Designing a minibinder against ribonuclease VapC

The target was ribonuclease VapC from a Puniceicoccaceae bacterium, a member of a family of RNA-cleaving enzymes known from toxin–antitoxin systems.

Target sequence, possibly one domain of the protein: MEDKRVFVDTNILLAATDTDREHHADAKSFLEGSFSGAWRAFACPQIFREYLVVATRPVKNNGLGLSPAEACGNVETFQKLVQTLSEGPSSQEKLAALILRHNLKGKRIHDANLVATMEAHGLRLLKTYNPQDFRPFAQISLLGHSLNQ

The starting binder, a helical protein of 92 residues: MSRRKREKYNPFQEIMADLLIRVAKENDKESLLKVIDLLILLIKQANNDKESIKKAEELKKEVEKAEEGSEELKRIREALIEEIRKFDKEVQ

Co-folded model of the target and the binder:
């Protein structure tokens, strides 16, 4: 049961909305499965904010070059494909614990916040195309290209 | 040979249309209802075509009344896929 509940990193959403990205087909297939009910996908406000930043960035700067209206519309659509988890007091307490345990600084705290949010909601599976960013966090299991691997 | 990378148009609606067709073809009545709801959202985002929205809402009512596995549901599924394809052509 828990093995069907998967938290998604921002790069899944980016790959799904850009046919030129390396993992486009995998990301699209994953969101299709979430929509059809084969598994349950989750994200949080941080993931959607990160998507908006990259989606509105110029293509020459590795963004999607979308207008604000387009980027916000895409997030609205993603919220029909995945369930949004809250970033509440429990996730804040867990984040502080992760920062202290792993001596985290700077932008690494953003990755820790995703893990803290997962823990606060009892999630263990994270789908990401950058597993190296999450390797220190032993409490989660990392999925790459395919859920059925 | 020295080309700037083209500014990307937003292919998301085309990508989502393909996803909706794939889900509509192989899934149950509950999935068809979700397909219709997402199609309506996409139409509103693209062009807000009231005729297409009305047709999708009518299909939703038909799905709600049809029994799983029925010949009626099969025909509704085909009509829904055709509506998604029409949307896909309009956003190209």
């Amino acid at each position: 049961m828990e093995d069907k509940r998967v938290f998604v990193d921002t790069n899944i959403l980016l790959a799904a909305t850009d046919t030129d990205r390396e993992h486009h087909a995998d990301a699209k297939s994953f969101l299709e499965g979430s929509f059809s009910g084969a598994w349950r996908a989750f994200a949080c406000p941080q993931i959607f904010r990160e998507y908006l930043v990259v989606a509105t960035r110029p293509v020459k700067n590795n963004g999607l070059g979308l207008s604000p209206a387009e980027a916000c519309g895409n997030v609205e659509t993603f919220q029909k494909l995945v369930q949004t988890l809250s970033e509440g007091p429990s996730s804040q307490e867990k984040l502080a614990a992760l920062i202290l345990r792993h001596n985290l600084k700077g932008k690494r705290i953003h990755d820790a916040n995703l893990v803290a949010t997962m823990e606060a909601h009892g999630l263990r599976l994270l789908k990401t195309y950058n597993p190296q960013d999450f390797r220190p966090f032993a409490q989660i299991s990392l999925l790459g290209h395919s859920l059925n691997q | 040979m020295s080309r700037r990378k083209r500014e990307k148009y937003n292919p998301f609606q085309e990508i989502m249309a393909d996803l909706l067709i794939r889900v509509a073809k192989e899934n149950d009545k509950e999935s068809l209802l979700k397909v219709i709801d997402l199609l309506i959202l996409l139409i509103k985002q693209a062009n807000n075509d009231k005729e297409s929205i009305k047709k999708a809402e009518e299909l939703k009512k038909e799905v709600e009344k049809a029994e799983e596995g029925s010949e009626e549901l099969k025909r509704i599924r085909e009509a829904l896929i055709e509506e998604i394809r029409k949307f896909d052509k309009e956003v190209q």

The site was a mostly helical surface, where the target's F35, F78 and L81 offered nonpolar side chains among polar and charged residues such as T17, K28, E32, N74 and T77. The binder met it with its first two helices. All the structures and outcomes here came from prediction, and real binding may differ. Each variant was built on the best design up to that point, which we will call the template.

Variant 1. We began with K to G at position 5, in the binder's first helix. Next to the template, this variant was predicted to bind the target equally well. Neither the lysine nor the glycine kept up a contact with the target, so removing the side chain apparently cost the interface little. The template stayed as it was.

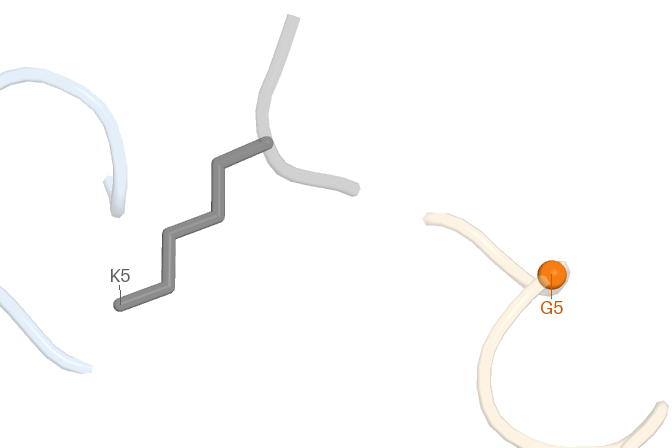
K to G at position 5, with the old binder laid onto the new pose, the old side chain gray and the new residue orange; target residues, blue in these close-ups, are too distant to be drawn. Only one of the repeated predictions is pictured each time, with dashes for its possible hydrogen bonds; the text counts only contacts that most of the models share.

Variant 2. I to E at position 15, also in the first helix, brought no gain and no loss in predicted binding. The isoleucine had rested against the target's T17, H24 and K28. The glutamate reached only K28, but formed a salt bridge with it. The binder shifted, with its F12 leaving the target's N74 and meeting L81. The charge pairing may have offset the lost packing, and the mutation was not adopted.

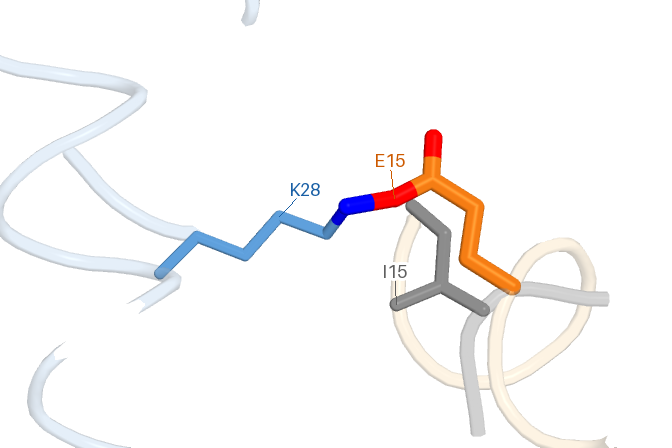
I to E at position 15 beside the target's K28, with the old binder laid onto the new pose.

Variant 3. With V to A at position 35, in the second helix, predicted affinity was lower than the template's. The binder's valine had leaned on the target's F35, which the alanine hardly reached, and the binder's V23 also lost touch with the target's S36. The smaller side chain probably left the aromatic ring less well covered. We kept the valine.

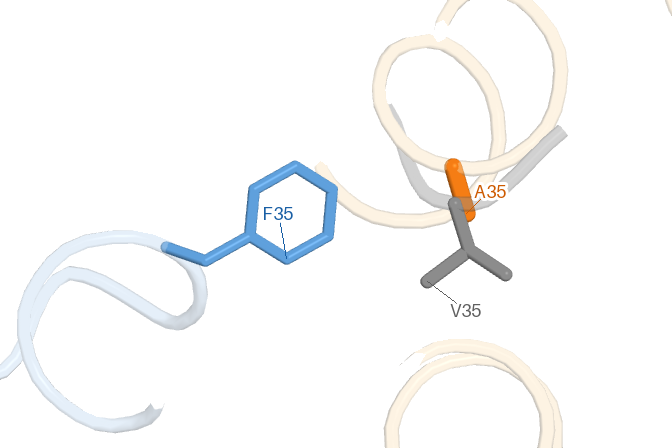
V to A at position 35 of the binder, with the target's F35.

Variant 4. Compared with the template, the variant with L to K at position 19 was predicted to bind worse. This first-helix leucine had lain against the target's E32 and F35. The lysine still touched E32, though without a salt bridge, and lost F35. The pose moved, separating the binder's F12 from the target's N74, and its I15 from H24. A charged tip likely fitted poorly where a nonpolar group had sat, so it was discarded.

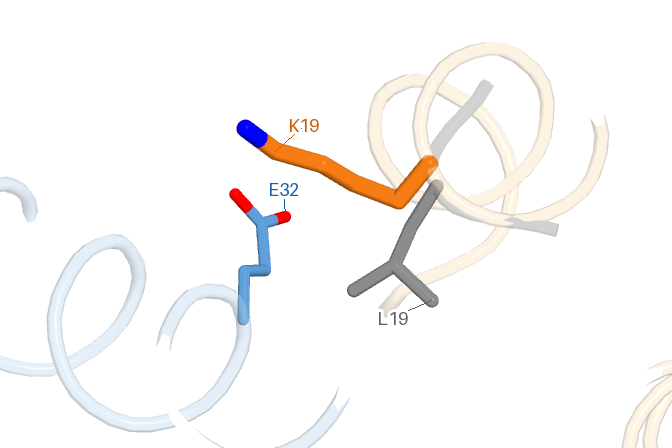
L to K at position 19 near the target's E32, with the old binder laid onto the new pose.

Variant 5. L to I at the same position was a keeper, with better predicted binding. The isoleucine retained the target's E32 and exchanged F35 for K28, while the binder's N10 traded its contact with the target's L66 for a hydrogen bond to N74. Lysine and glutamate have hydrocarbon stems that a nonpolar side chain can rest on, although these contacts did not clearly explain the gain. This variant became the template.

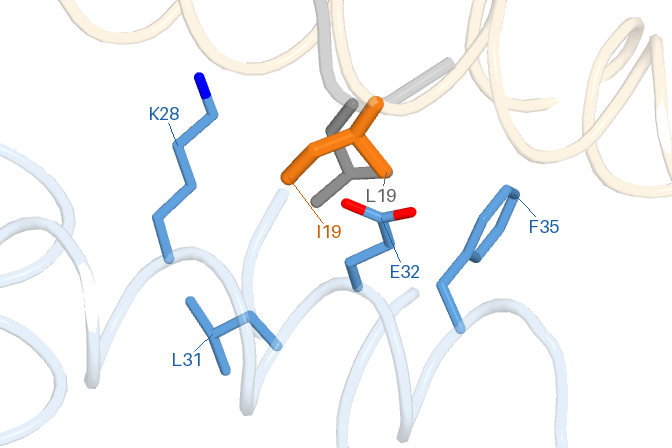
L to I at position 19 among the target's K28, L31, E32 and F35.

Variant 6. Here the first helix carried F to Y at position 12, I to D at 15, I to F at 19 and V to E at 23. Predicted affinity fell far below the template's. The binder slid, and Y12 lost the target's T17, N74 and F78, holding T77 and picking up L81. D15 retained only K28, F19 swapped K28 for F35, and E23 added a hydrogen bond to S36. The binder's M16 also came away from the target's T77 and L81, and its D18 lost a salt bridge to K28. No single mutation could be blamed, and the whole set was dropped.

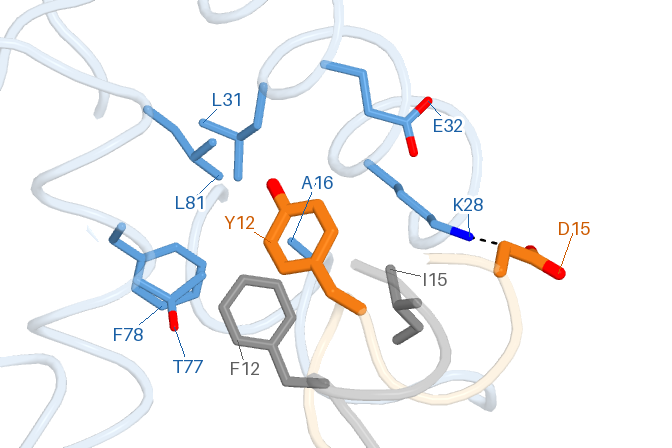
F to Y at position 12 and I to D at position 15, with target residues including K28, T77, F78 and L81.

Variant 7. With F to Y at position 12 alone, the binder was expected to hold the target less well than the template did. The tyrosine preserved the phenylalanine's packing against the target's T17, N74, T77 and F78, and added a hydrogen bond to the backbone of N74. Meanwhile the binder's N10 lost its own bond to N74, and its R22 no longer lay against the target's E32. Burying a hydroxyl means stripping it of water, and the new bond may not have repaid that cost. The phenylalanine stayed.

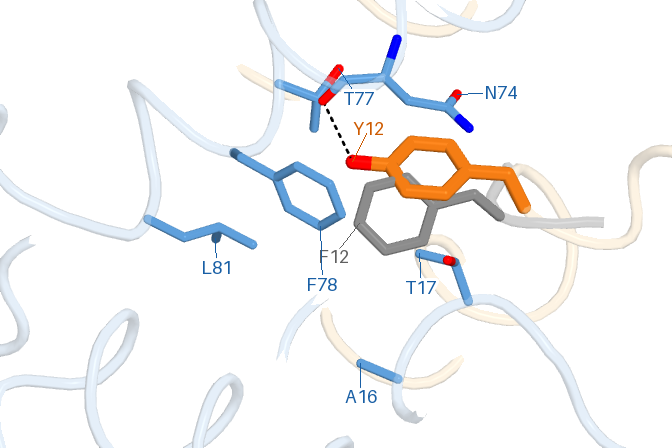
F to Y at position 12, surrounded by the target's A16, T17, N74, T77, F78 and L81.

Variant 8. L to Q at position 41, in the second helix, was one to drop, as predicted binding weakened. Like the leucine, the glutamine lay against the target's E76 and K80, and it also hydrogen-bonded to T77. The bond between the binder's N10 and the target's N74 disappeared. The stems of E76 and K80 may suit a nonpolar neighbour better than an amide.

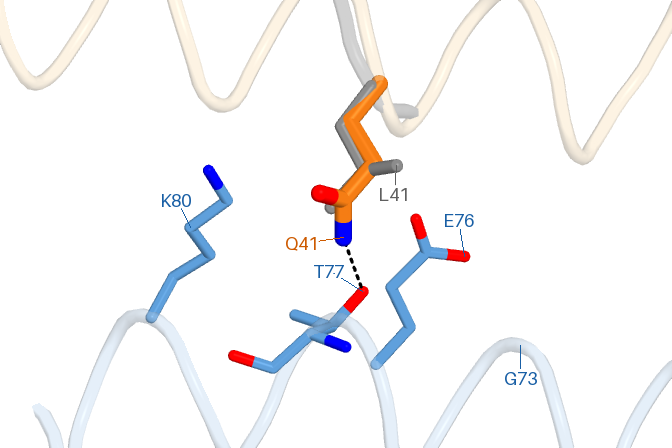
L to Q at position 41, with the target's G73, E76, T77 and K80.

Variant 9. For P to Q at position 11, in the first helix, computed affinity was higher than the template's. The proline had made no lasting contact. The glutamine settled against the target's loop residue T19, hydrogen-bonding to both its backbone and its side chain. The binder's K8 also gained salt bridges to the target's D18 and D20. The gain plausibly came from this fuller engagement of a polar loop, and it came even though the binder's N10 lost its bond to the target's N74. We carried this variant forward as the template.

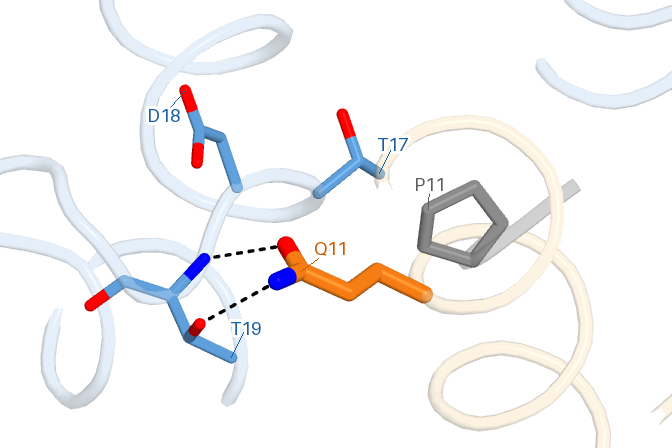
P to Q at position 11 beside the target's T17, D18 and T19.

Variant 10. This one combined F to K at position 12, L to I at 20, N to S at 27 and V to L at 35. Next to the template, it was predicted to bind far worse. No reliable bound arrangement emerged, so there were no new contacts to read. In the template, the binder's L20 and V35 had both met the target's F35, and its loop residue N27 had only grazed S36. Putting a charge into the aromatic seat of F12 was a reasonable suspect, but that mutation was never tested alone. None of these was kept.

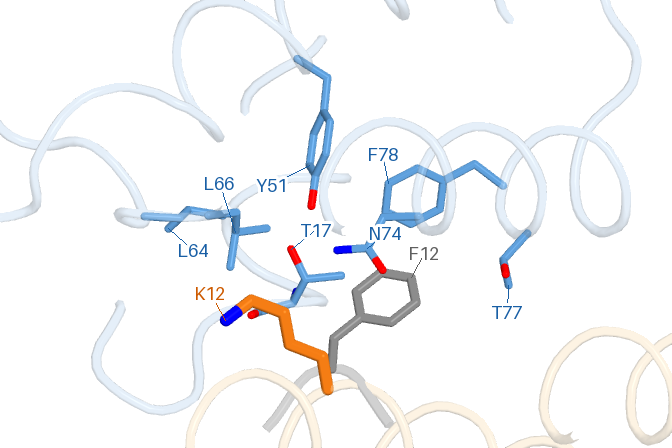
F to K at position 12, with target residues including T17, N74, T77 and F78.

Variant 11. S to A at position 52, in the third helix, left predicted binding about where it was. Neither residue had a stable contact with the target, which fitted the neutral result, and the template was unchanged.

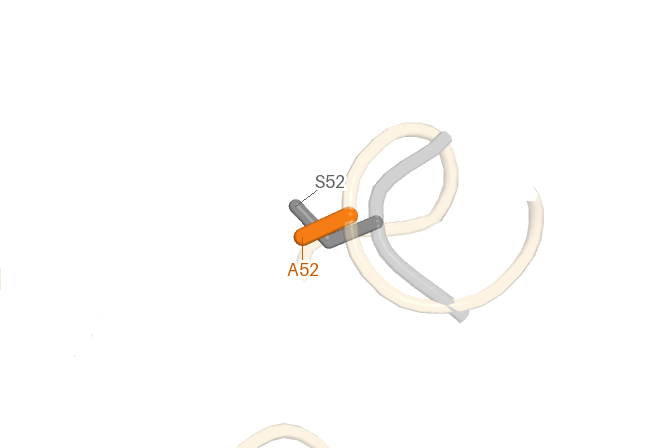
S to A at position 52, with no target residue near enough to be drawn.

Variant 12. L to F at position 42, in the second helix, gave lower predicted affinity than the template. The leucine had only brushed the target's T77. The phenylalanine pressed against it, and the binder's Q45 lost its hydrogen bond to that threonine. The larger ring may have crowded this part of the interface, and we stayed with leucine.

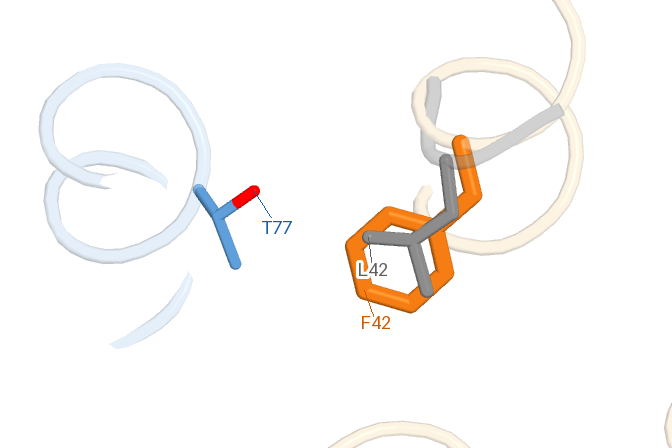
L to F at position 42 next to the target's T77.

Variant 13. Against the template, the variant with I to R at position 19 was expected to bind much more weakly. The isoleucine had sat against the target's K28 and E32, whereas with arginine the binder could not be placed with any confidence. Along with the earlier lysine, this suggested that a long, positive side chain was unwelcome here, perhaps because the target's K28 was close by. It was rejected.

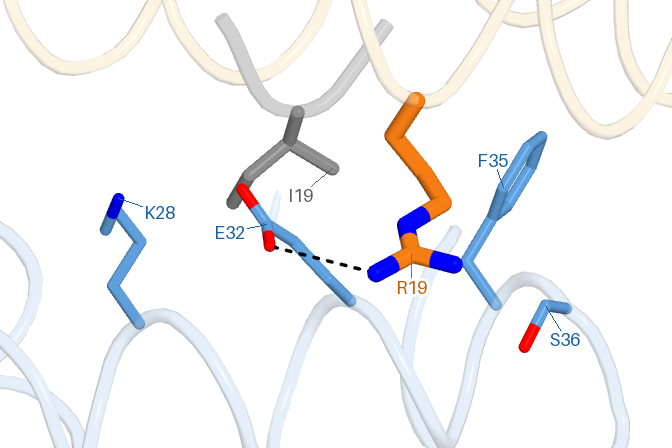
I to R at position 19, with the target's K28, E32, F35 and S36.

Variant 14. Q to R at position 11 was dropped, with binding predicted to be worse. The arginine formed a salt bridge with the target's D20 but gave up the glutamine's hydrogen bonds and packing at T19. The binder's K8 also lost its packing against the target's D18, and its R22 came near the like charge of K28. An exposed salt bridge was apparently a poor substitute for the close fit to T19.

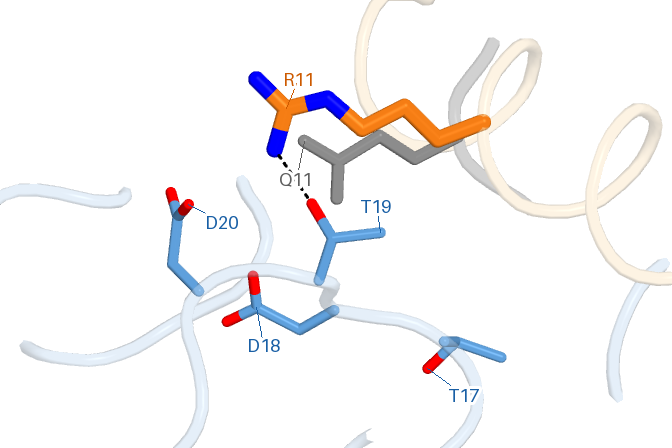
Q to R at position 11, with the target's T17, D18, T19 and D20.

Variant 15. K to G at position 5 came up again, now on the template containing Q11 and I19, and computed affinity was similar to the template's. This time the glycine skimmed the target's V59, L64, G65 and L66, while the binder's M1 met the target's E70 and its R4 met V59. These peripheral contacts seemed to add little, so the template stood.

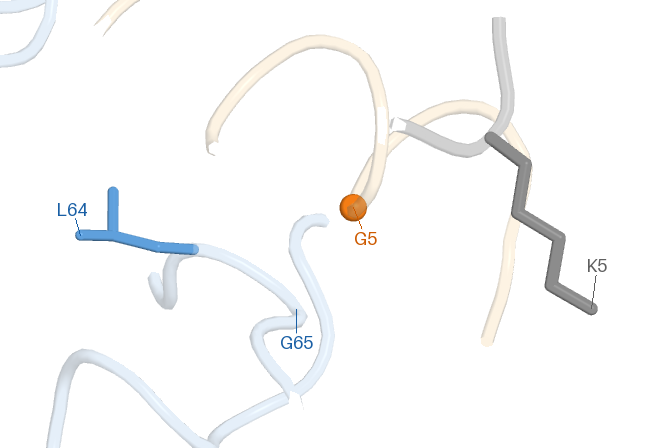
K to G at position 5 near the target's L64 and G65, with the old binder laid onto the new pose.

Variant 16. Here K to G at position 5 was joined by N to G at 27, S to N at 31 and Q to N at 45. This variant was predicted to bind better than the template. In the second helix, S31 had scarcely reached the target's S36, whereas N31 lay against it and hydrogen-bonded to its backbone. Further along, Q45 had bonded to the target's G73 backbone and T77, and the shorter N45 bonded to E76 instead. G27 made no lasting contact, and G5 again skimmed the target loop around L64. Since G5 alone had been neutral, the new asparagine contacts were plausible contributors, but neither was tested separately. The whole set entered the template.

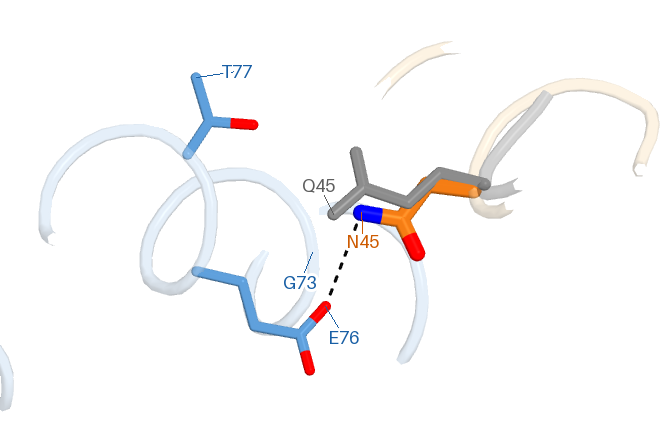
Q to N at position 45, with the target's G73, E76 and T77.

Variant 17. I to L at position 19 restored the original residue, with no real gain or loss in predicted binding. The leucine kept the target's E32 and went back from K28 to F35. The earlier advantage of isoleucine therefore seemed to depend on the rest of the binder, and the template retained I19.

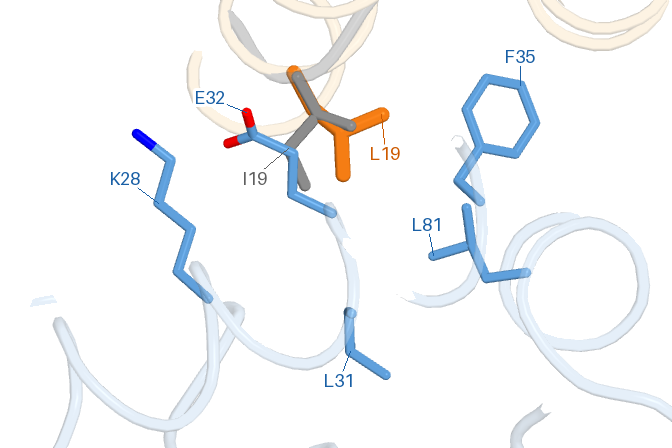
I to L at position 19 among the target's K28, L31, E32, F35 and L81.

The best design overall was variant 16, which had a confidently modelled interface and was predicted to bind far better than the starting binder. It carried L to I at position 19 and P to Q at 11, followed by the joint mutations K to G at 5, N to G at 27, S to N at 31 and Q to N at 45.

Final sequence: MSRRGREKYNQFQEIMADILIRVAKEGDKENLLKVIDLLILLIKNANNDKESIKKAEELKKEVEKAEEGSEELKRIREALIEEIRKFDKEVQ

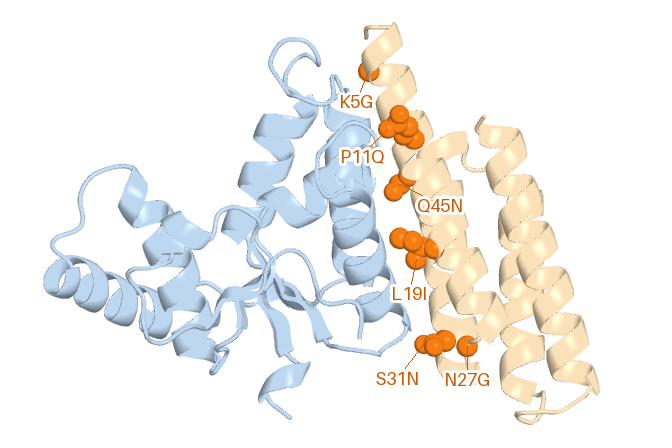
The whole final complex, with the target pale blue, the binder pale orange and the side chains that differ from the start as orange spheres.

So what did this target want? The predictions favored a nonpolar centre. That meant phenylalanine at binder position 12 against the target's T17, N74, T77 and F78, isoleucine or leucine at 19 beside E32, and leucine at 41 against E76 and K80. The binder's V35 helped cover the target's F35, together with its L20, V23 and L38. Position 15 was more tolerant, accepting isoleucine or a glutamate paired with the target's K28.

Around that centre, the predictions favored polar side chains matched to their neighbours. Glutamine at binder position 11 fitted the target's T19, and asparagines at 31 and 45, supported only as part of a set, reached S36 and E76. The binder's K8, D18 and R22, never varied, formed salt bridges with the target's acidic loop, K28 and E32, respectively.

The predictions argued against lysine or arginine at binder position 19, arginine at 11, tyrosine at 12, alanine at 35, glutamine at 41 and phenylalanine at 42. Several of these added a hydrogen bond, a salt bridge or extra packing and still lowered predicted affinity, so a new contact had to be weighed against what it displaced.